A patch of oily side chains with acidic residues along its border asks two things of a binder: to cover the nonpolar surface, and to leave the nearby carboxylates with either water or a polar partner. That was the problem posed by this site on a response regulator receiver from Halobacteria, and the binder set against it was a helical miniprotein of 65 residues. Every structure and every verdict on binding here was computed, and none was measured.

The target sequence, possibly one domain of a larger protein, was this: MSTEGERTGEQIDILLVEPNPGDSRLFAEQFRDAKLLNTIHIVSDGDSALDFVHQRNEYADESCPDIVLLEPQLPGKSGIDVLSELKNDPVLAEIPVIVLTSSDAGEKIIRSHGLEADTYMQKPVEPEDFVEFVRSIEEFWFAIVQTSSQ

The starting binder was this: SPVLEFNIRTLRENPGLPKEDRERAEEFVRREVRRAEGIEHERLRNRYLMRILVQILGYIKRALR

Folding the sequences together gives this model.
Amino acid sequence: MSTEGERTGEQIDILLVEPNPGDSRLFAEQFRDAKLLNTIHIVSDGDSALDFVHQRNEYADESCPDIVLLEPQLPGKSGIDVLSELKNDPVLAEIPVIVLTSSDAGEKIIRSHGLEADTYMQKPVEPEDFVEFVRSIEEFWFAIVQTSSQ
Amino acid sequence: SPVLEFNIRTLRENPGLPKEDRERAEEFVRREVRRAEGIEHERLRNRYLMRILVQILGYIKRALR
């Protein structure tokens, strides 16, 4: 408690790639209100997302995220390019990626490029569904960490 | 294993999921959890297991739509 920065490994690092500041603020509030043992990191473009997951530039001191939430419509490097780089990197490919889409069309576009997210979540996300999803992730992560510690 | 039990419980807590879809998803979970046991690096194994859960949660949501 008296020292900052020390983590036990029980906390989930979530990277949200979301260019819309209203949407990113809403997600951050939902995570905070759920009072979960997690840290949300928000970046607003594809280049920052890739710098984050590679611990480059201003993100050199960050941890590799445990989950990525990806808005595919990004300024600069596209969400398709971000997803492709994640899934084609042997270290990063194991990170679960959830694509946040406005419609089934966005999902079909990703698949048409020969890519696949681990799952898709349609915007706008209902608060109850979001909290249930995040809680399920946290409960599962806690179960994984407990098993690994034994 | 707690990981296997968690995923199976998640699937079974959705009674609207058609039987064939639930059985296919349960078979997938058992196979993938067995595969994860072969991953020696703890962090990689945990990420692999997390991917399984994310896929199952998405599958359930899609099937109930």
């Amino acid at each position: 408690m008296s020292t900052e920065g020390e983590r036990t490994g029980e906390q989930i690092d979530i990277l949200l790639v979301e260019p819309n500041p209203g949407d990113s603020r809403l997600f951050a509030e939902q995570f905070r209100d759920a009072k979960l043992l997690n840290t949300i990191h928000i970046v607003s473009d594809g280049d920052s997302a890739l710098d984050f997951v590679h611990q480059r530039n201003e993100y050199a001191d960050e941890s590799c995220p445990d989950i990525v939430l990806l808005e595919p419509q990004l300024p600069g490097k596209s969400g398709i390019d971000v997803l492709s780089e994640l899934k084609n990197d042997p270290v990063l490919a194991e990170i679960p990626v959830i694509v946040l889409t406005s419609s089934d069309a966005g999902e079909k576009i990703i698949r048409s490029h020969g890519l696949e997210a681990d799952t898709y979540m349609q915007k706008p996300v209902e608060p109850e569904d979001f909290v249930e999803f995040v809680r399920s992730i946290e409960e599962f992560w806690f179960a994984i960490v407990q098993t690994s510690s034994q | 294993s707690p990981v296997l039990e968690f995923n199976i419980r998640t699937l079974r807590e959705n009674p609207g999921l058609p039987k064939e879809d639930r059985e296919r998803a349960e078979e997938f979970v058992r196979r993938e959890v067995r595969r994860a046991e072969g991953i020696e690096h703890e962090r990689l194994r945990n990420r692999y297991l997390m991917r399984i859960l994310v896929q199952i949660l998405g599958y359930i949501k899609r099937a109930l739509r």

The binder's third helix made most of the contacts. Its Leu49, Met50, Leu53 and Val54 lay across a patch that included the target's Pro96, Ile98, Ile137, Phe140 and Trp141, while its Arg43 paired with the target's Asp66, and its Arg51 with Glu94 and Asp118. The first helix leaned in near the target's Phe140. Each candidate was made from the best design so far, which I'll call the baseline, and was compared with it.

In the first candidate, arginine in place of Val54, within the binder's third helix, was predicted to disfavor binding. The valine had nestled against the target's Pro96, Ile98, Asp118 and Thr119. With arginine there was no reliable model of the complex, so new contacts could not be read. Presumably a long, charged chain fitted poorly in that largely nonpolar hollow, even with an aspartate nearby. The starting design remained the baseline.

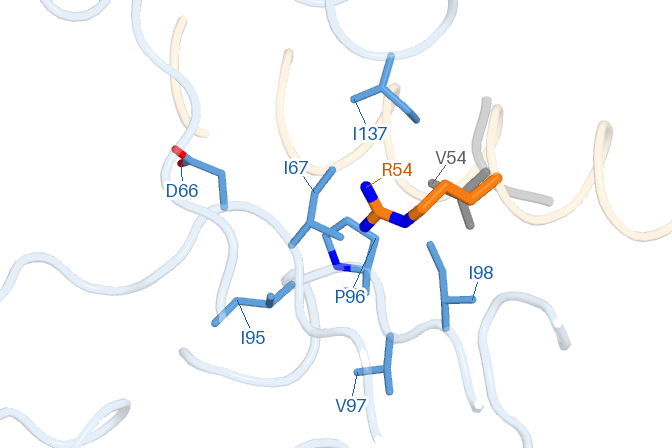
Arginine (orange) in place of Val54 (gray) is laid onto the earlier design's pose, with target residues including Ile67, Pro96 and Ile98 in blue. Each close-up shows one of several predicted models, with close polar atoms joined by dashes; a bond that most other predictions lack is treated as absent in the text.

Leucine in place of Met50, a turn away, probably left the binder holding on far more tightly, according to the prediction. Methionine had touched the target's Pro96, Ile137, Phe140 and Trp141; leucine lay against Ile67, Pro96, Trp141 and Ile144. Elsewhere, the binder's Pro2, Arg47 and Leu49 picked up the target's Thr147, Asp66 and Ile144, respectively, while Val3, Phe6 and Glu42 gave up some interactions. Leucine is branched and less flexible than methionine, and may have seated the helix better on the patch. This candidate became the baseline.

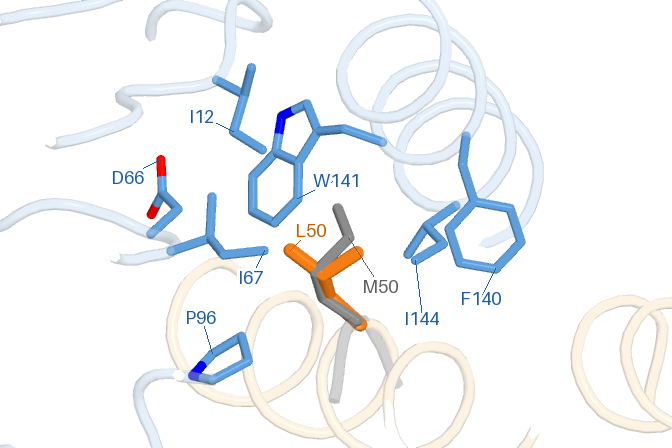
Leucine in place of Met50 is shown among the target's Ile67, Pro96, Phe140, Trp141 and Ile144.

Carrying tyrosine in place of Asn46, the binder was expected to attach with about equal firmness. The asparagine, also on the third helix, had rested on the target's Trp141 and Ile144 and hydrogen-bonded to Ser148. Tyrosine touched all of these and Val145 too, but lacked the hydrogen bond. Farther off, the binder's Arg65 paired with the target's Asp104. Gains and losses may have cancelled, and Asn46 stayed.

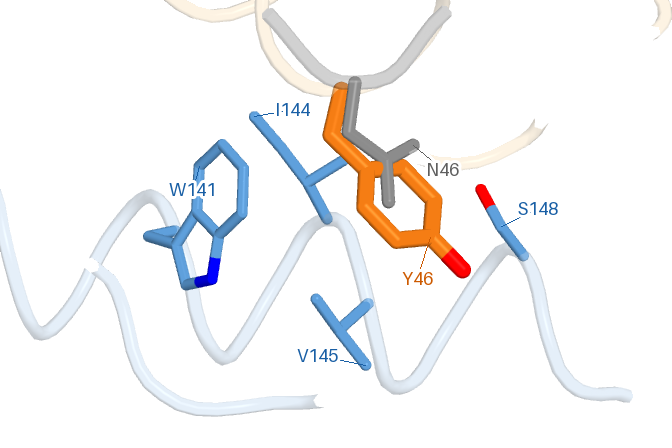
Tyrosine in place of Asn46 is shown with the target's Trp141, Ile144, Val145 and Ser148.

The next candidate combined arginine in place of Leu44 with histidine in place of Leu53, and its predicted affinity improved over the baseline. Both positions were on the third helix. Leu44 had made no lasting contact, whereas arginine reached the target's Val91 and formed a salt bridge with Glu94. Histidine lay against the target's Phe140, as Leu53 had. The binder's Val3 and Phe6 recovered their lost contacts and its Arg47 hydrogen-bonded to the backbone of the target's Pro65, though Leu50 lost some packing. The new charge pair offered a plausible explanation, but this comparison could not divide the credit. Both edits entered the baseline.

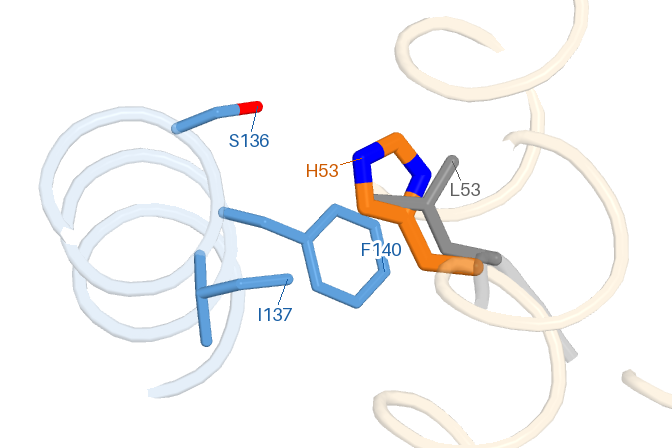
Histidine in place of Leu53 is shown beside the target's Ser136, Ile137 and Phe140.

Within the same binding helix, lysine in place of Arg43 together with tyrosine in place of Val54 was computed to disfavor binding. Lysine kept the salt bridges to the target's Asp13 and Asp66, but lost arginine's hydrogen bond to the Gln11 backbone and its contact with Trp141. Tyrosine kept the target's Ile98 and Thr119, adding a backbone hydrogen bond with the latter, and traded Pro96 and Asp118 for Ile67. The binder's first helix gained contacts, while its Leu50 left the target's Ile137. The less versatile lysine, the bulky ring or both could have been responsible, and neither was kept.

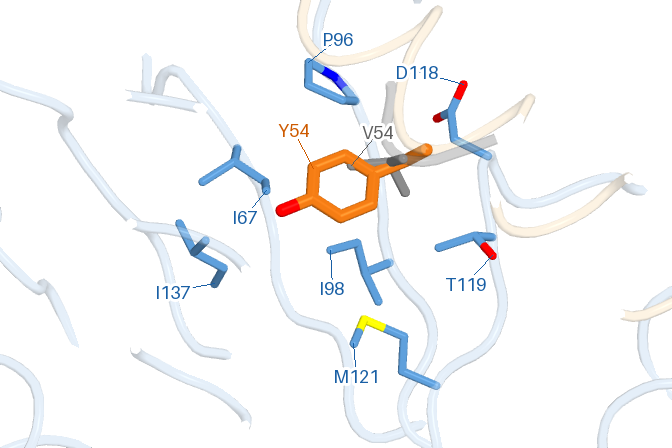
Tyrosine in place of Val54 is shown among the target's Ile67, Pro96, Ile98, Asp118 and Thr119.

On the first helix, tyrosine in place of Phe6 probably left the binder holding about as tightly, as modelled. Both rings lay on the target's Phe140 and Ala143. Tyrosine lost touch with Glu139, and the binder's Leu50 regained the target's Ile67. The added hydroxyl had no evident partner on the target, which may be why it made so little difference. The baseline kept phenylalanine.

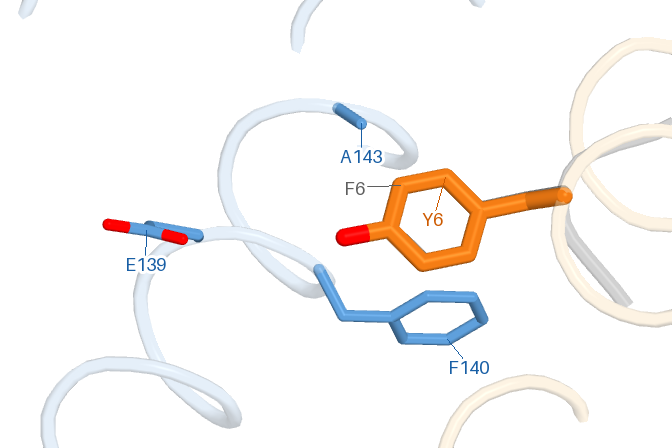
Tyrosine in place of Phe6 is shown with the target's Glu139, Phe140 and Ala143.

Carrying phenylalanine in place of Glu42 and lysine in place of Tyr48, the binder was expected to attach less firmly. These third-helix positions were on the fringe of the interface. Glu42 had only grazed the target's Ser148, which phenylalanine met more fully, and position 48 just brushed Glu94 with either side chain. The binder's Arg47 lost its hydrogen bond to the target's Pro65, and Phe6 its contact with Glu139, though Arg45, Arg47 and Leu50 made new contacts. These mixed changes did not clearly explain the decline. Both edits were dropped.

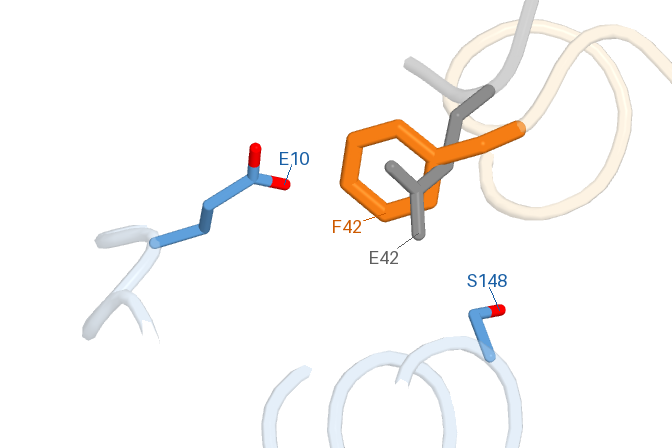
Phenylalanine in place of Glu42 is shown near the target's Glu10 and Ser148.

As for alanine in place of Glu42, predicted affinity stayed near that of the baseline. Both side chains only skimmed the target's Ser148, and nothing changed elsewhere. The glutamate thus seemed dispensable, suggesting that its removal alone had not caused the previous candidate's decline. The baseline was unchanged.

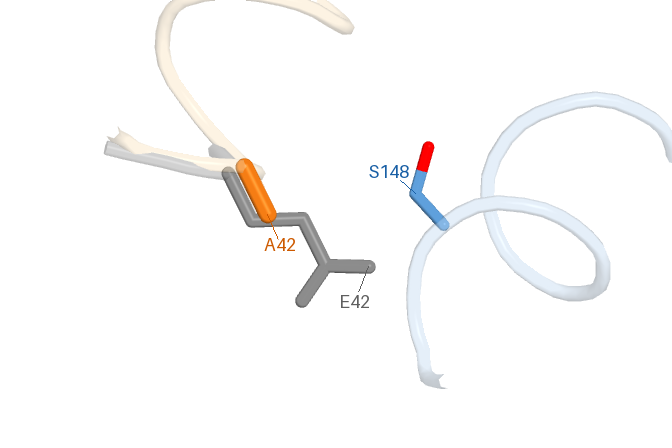
Alanine in place of Glu42 is shown beside the target's Ser148.

Phenylalanine in place of Gly58, toward the far end of the binding helix, had a roughly neutral influence on predicted binding. Glycine had scarcely reached the target's Thr119. The ring covered both Thr119 and Tyr120, and the binder's Arg62 formed a salt bridge with the target's Glu107. Apparently there was room for a large group here, but little reward for supplying one. The edit was not carried forward.

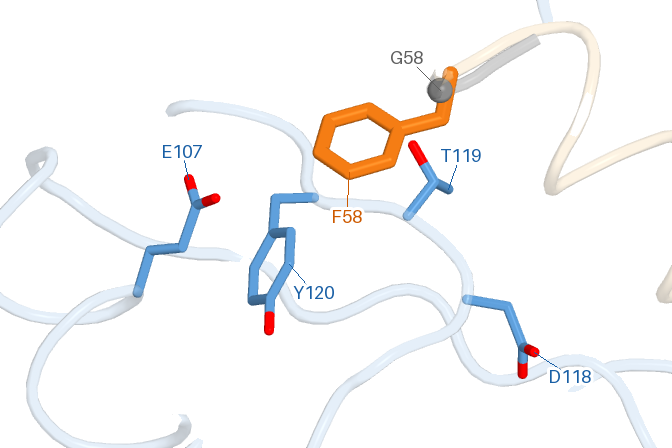
Phenylalanine in place of Gly58 is shown with the target's Glu107, Asp118, Thr119 and Tyr120.

By the computed estimate, methionine in place of Asn7 probably left binding about as tight as before. This first-helix position went from a glancing touch on the target's Phe140 to proper contact, and the binder's Arg51 gained the target's Ile95. Methionine generally suits an aromatic neighbor, but other binder residues already surrounded this ring, perhaps leaving little to gain. Asn7 remained.

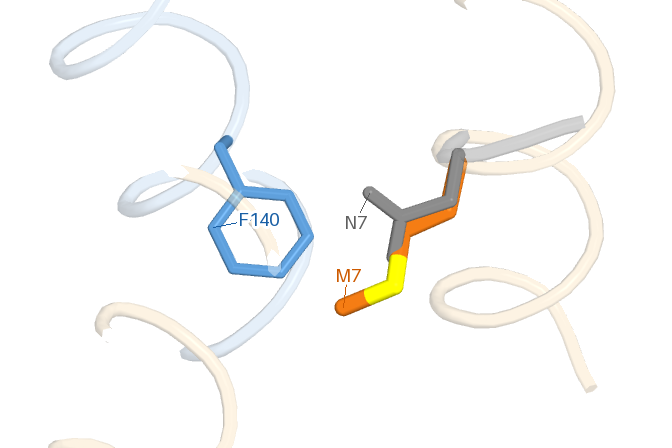
Methionine in place of Asn7 is shown next to the target's Phe140.

With proline in place of Leu57, the binder was predicted to attach about as firmly. In this baseline, leucine had only brushed the target's Ser136 and Ile137, and proline made similarly faint contact with Thr119. Other contacts shuffled: the binder's Arg43 gained a hydrogen bond to the backbone of the target's Gly9, for example, while Arg47 lost its bond to Pro65. Proline usually strains a helix, and the contacts did not explain why it was tolerated. It was not adopted.

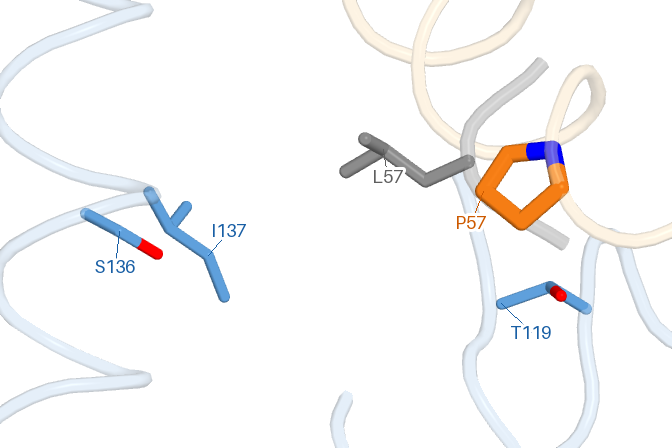
Proline in place of Leu57 is shown with the target's Thr119, Ser136 and Ile137.

For alanine in place of Val3, the verdict was a predicted affinity improved over the baseline. Both residues, near the start of the first helix, rested on the target's Phe140, and no contact appeared or vanished elsewhere. Alanine favors helices more than valine does, and its smaller size might have eased the fit, but the contacts themselves gave no reason. This candidate became the baseline.

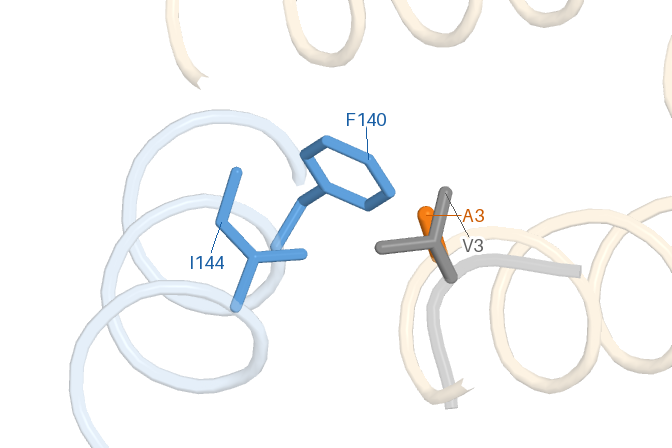
Alanine in place of Val3 is shown beside the target's Phe140 and Ile144.

Tyrosine in place of Leu57, within the binding helix, was computed to have little influence on binding. Leucine now lay against the target's Phe133 and Ser136. Tyrosine kept both and added a hydrogen bond to the Phe133 backbone, while the binder's Lys61 paired with the target's Glu132. Such polar interactions replace ones with water, which may be why they brought no clear gain. The baseline retained leucine.

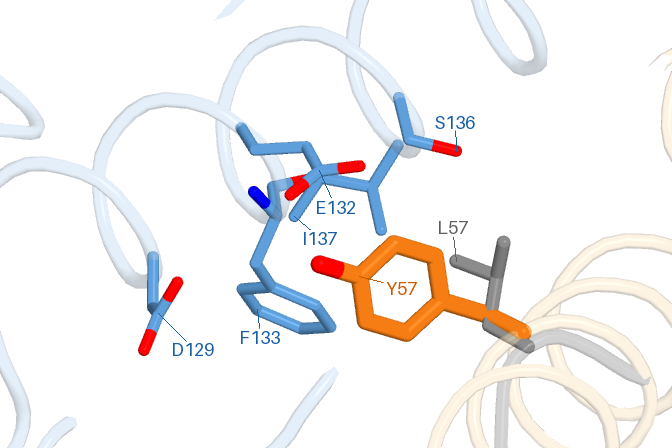
Tyrosine in place of Leu57 is shown among the target's Asp129, Glu132, Phe133, Ser136 and Ile137.

Aspartate in place of Arg47 probably left the binder holding far less tightly, according to the prediction. From the third helix, arginine had hydrogen-bonded to the backbone of the target's Cys64 and Pro65 and formed a salt bridge with Asp66. The aspartate candidate could not be placed on the target with confidence. A short carboxylate cannot donate those hydrogen bonds, and it would likely have been repelled by the acidic loop. Arg47 stayed.

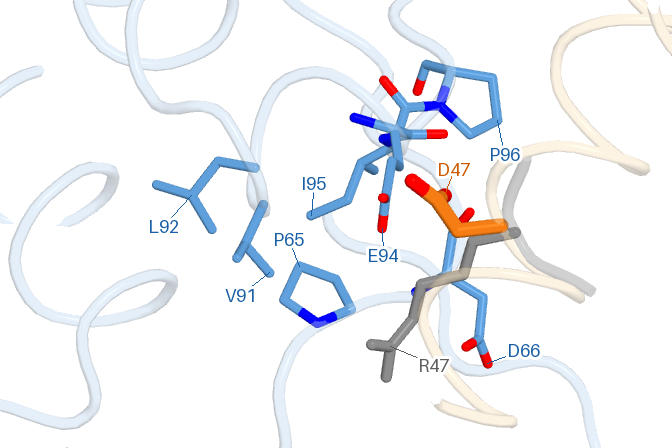
Aspartate in place of Arg47 is laid onto the earlier design's pose, near the target's Pro65, Asp66, Glu94 and Pro96.

Carrying lysine in place of Gln55, the binder was expected to attach with much the same firmness. This third-helix glutamine had hydrogen-bonded to the target's Asp118, and lysine made a salt bridge to the same residue. One polar interaction seemed to stand in for the other, perhaps because the binder's Arg51 already offered that aspartate a positive charge. The baseline stood.

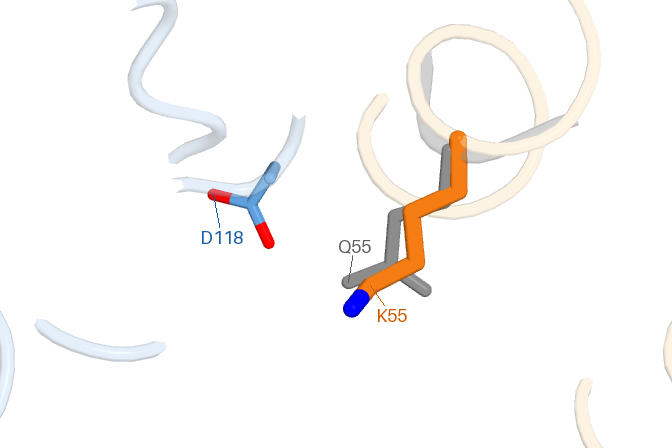
Lysine in place of Gln55 is shown with the target's Asp118.

With leucine in place of Arg44 and glutamate in place of Val54, predicted affinity fell far below the baseline. The edits removed the arginine that had met the target's Val91 and Glu94, and put an acid where valine had touched Pro96, Ile98, Asp118 and Thr119. No trustworthy arrangement of the complex emerged. Burying a negative charge beside the target's Asp118 was plausibly costly, as was losing a salt bridge, but their shares could not be separated. Neither edit was kept.

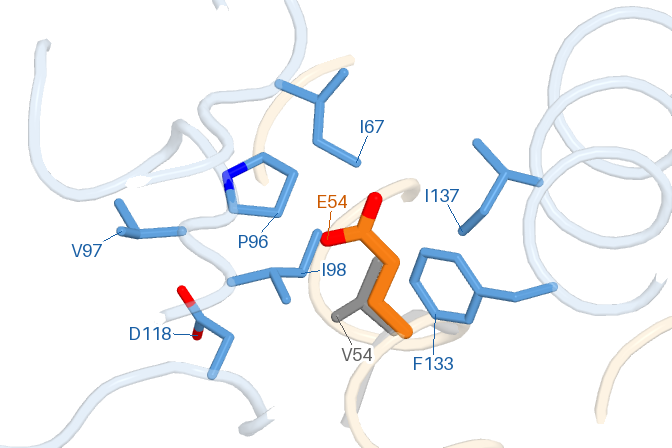
Glutamate in place of Val54 is laid onto the earlier design's pose, among the target's Ile67, Pro96, Ile98 and Asp118.

The best design overall therefore carried alanine in place of Val3, arginine in place of Leu44, leucine in place of Met50 and histidine in place of Leu53. Its interface was modelled with confidence, and it was predicted to bind far better than the start.

Its sequence was this: SPALEFNIRTLRENPGLPKEDRERAEEFVRREVRRAEGIEHERRRNRYLLRIHVQILGYIKRALR

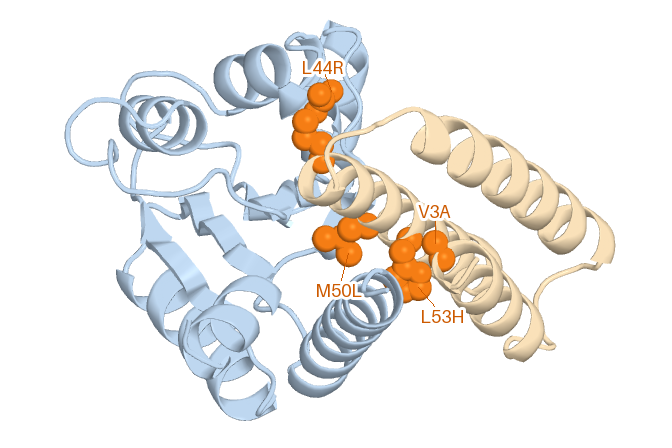
The whole final complex is shown with the target in pale blue, the binder in pale orange and the side chains that differ from the start as orange spheres.

So what did this target want from a binder? The predictions favored a helix with compact, branched nonpolar side chains at its center: leucine at position 50, against the target's Pro96 and Trp141, and valine at 54, against Pro96 and Ile98. Beside these they favored arginines facing the acidic border, most clearly at 47, which engaged both the target's Asp66 and the neighboring backbone. Support for the binder's Arg43, Arg44 and His53 came only from paired edits, and its Arg51, though in close contact, was never varied. On the first helix, alanine at 3 was preferred to valine against the target's Phe140, and either aromatic ring tried at 6 served.

The predictions argued against an acid at binder position 47 and against charge or bulk at 54, where only arginine was tried alone. They were largely indifferent to extra packing or new polar bonds at 7, 46, 55, 57 and 58. A close nonpolar fit in the middle, with well-placed positive charge beside it, appeared to matter more than added contact around the edges.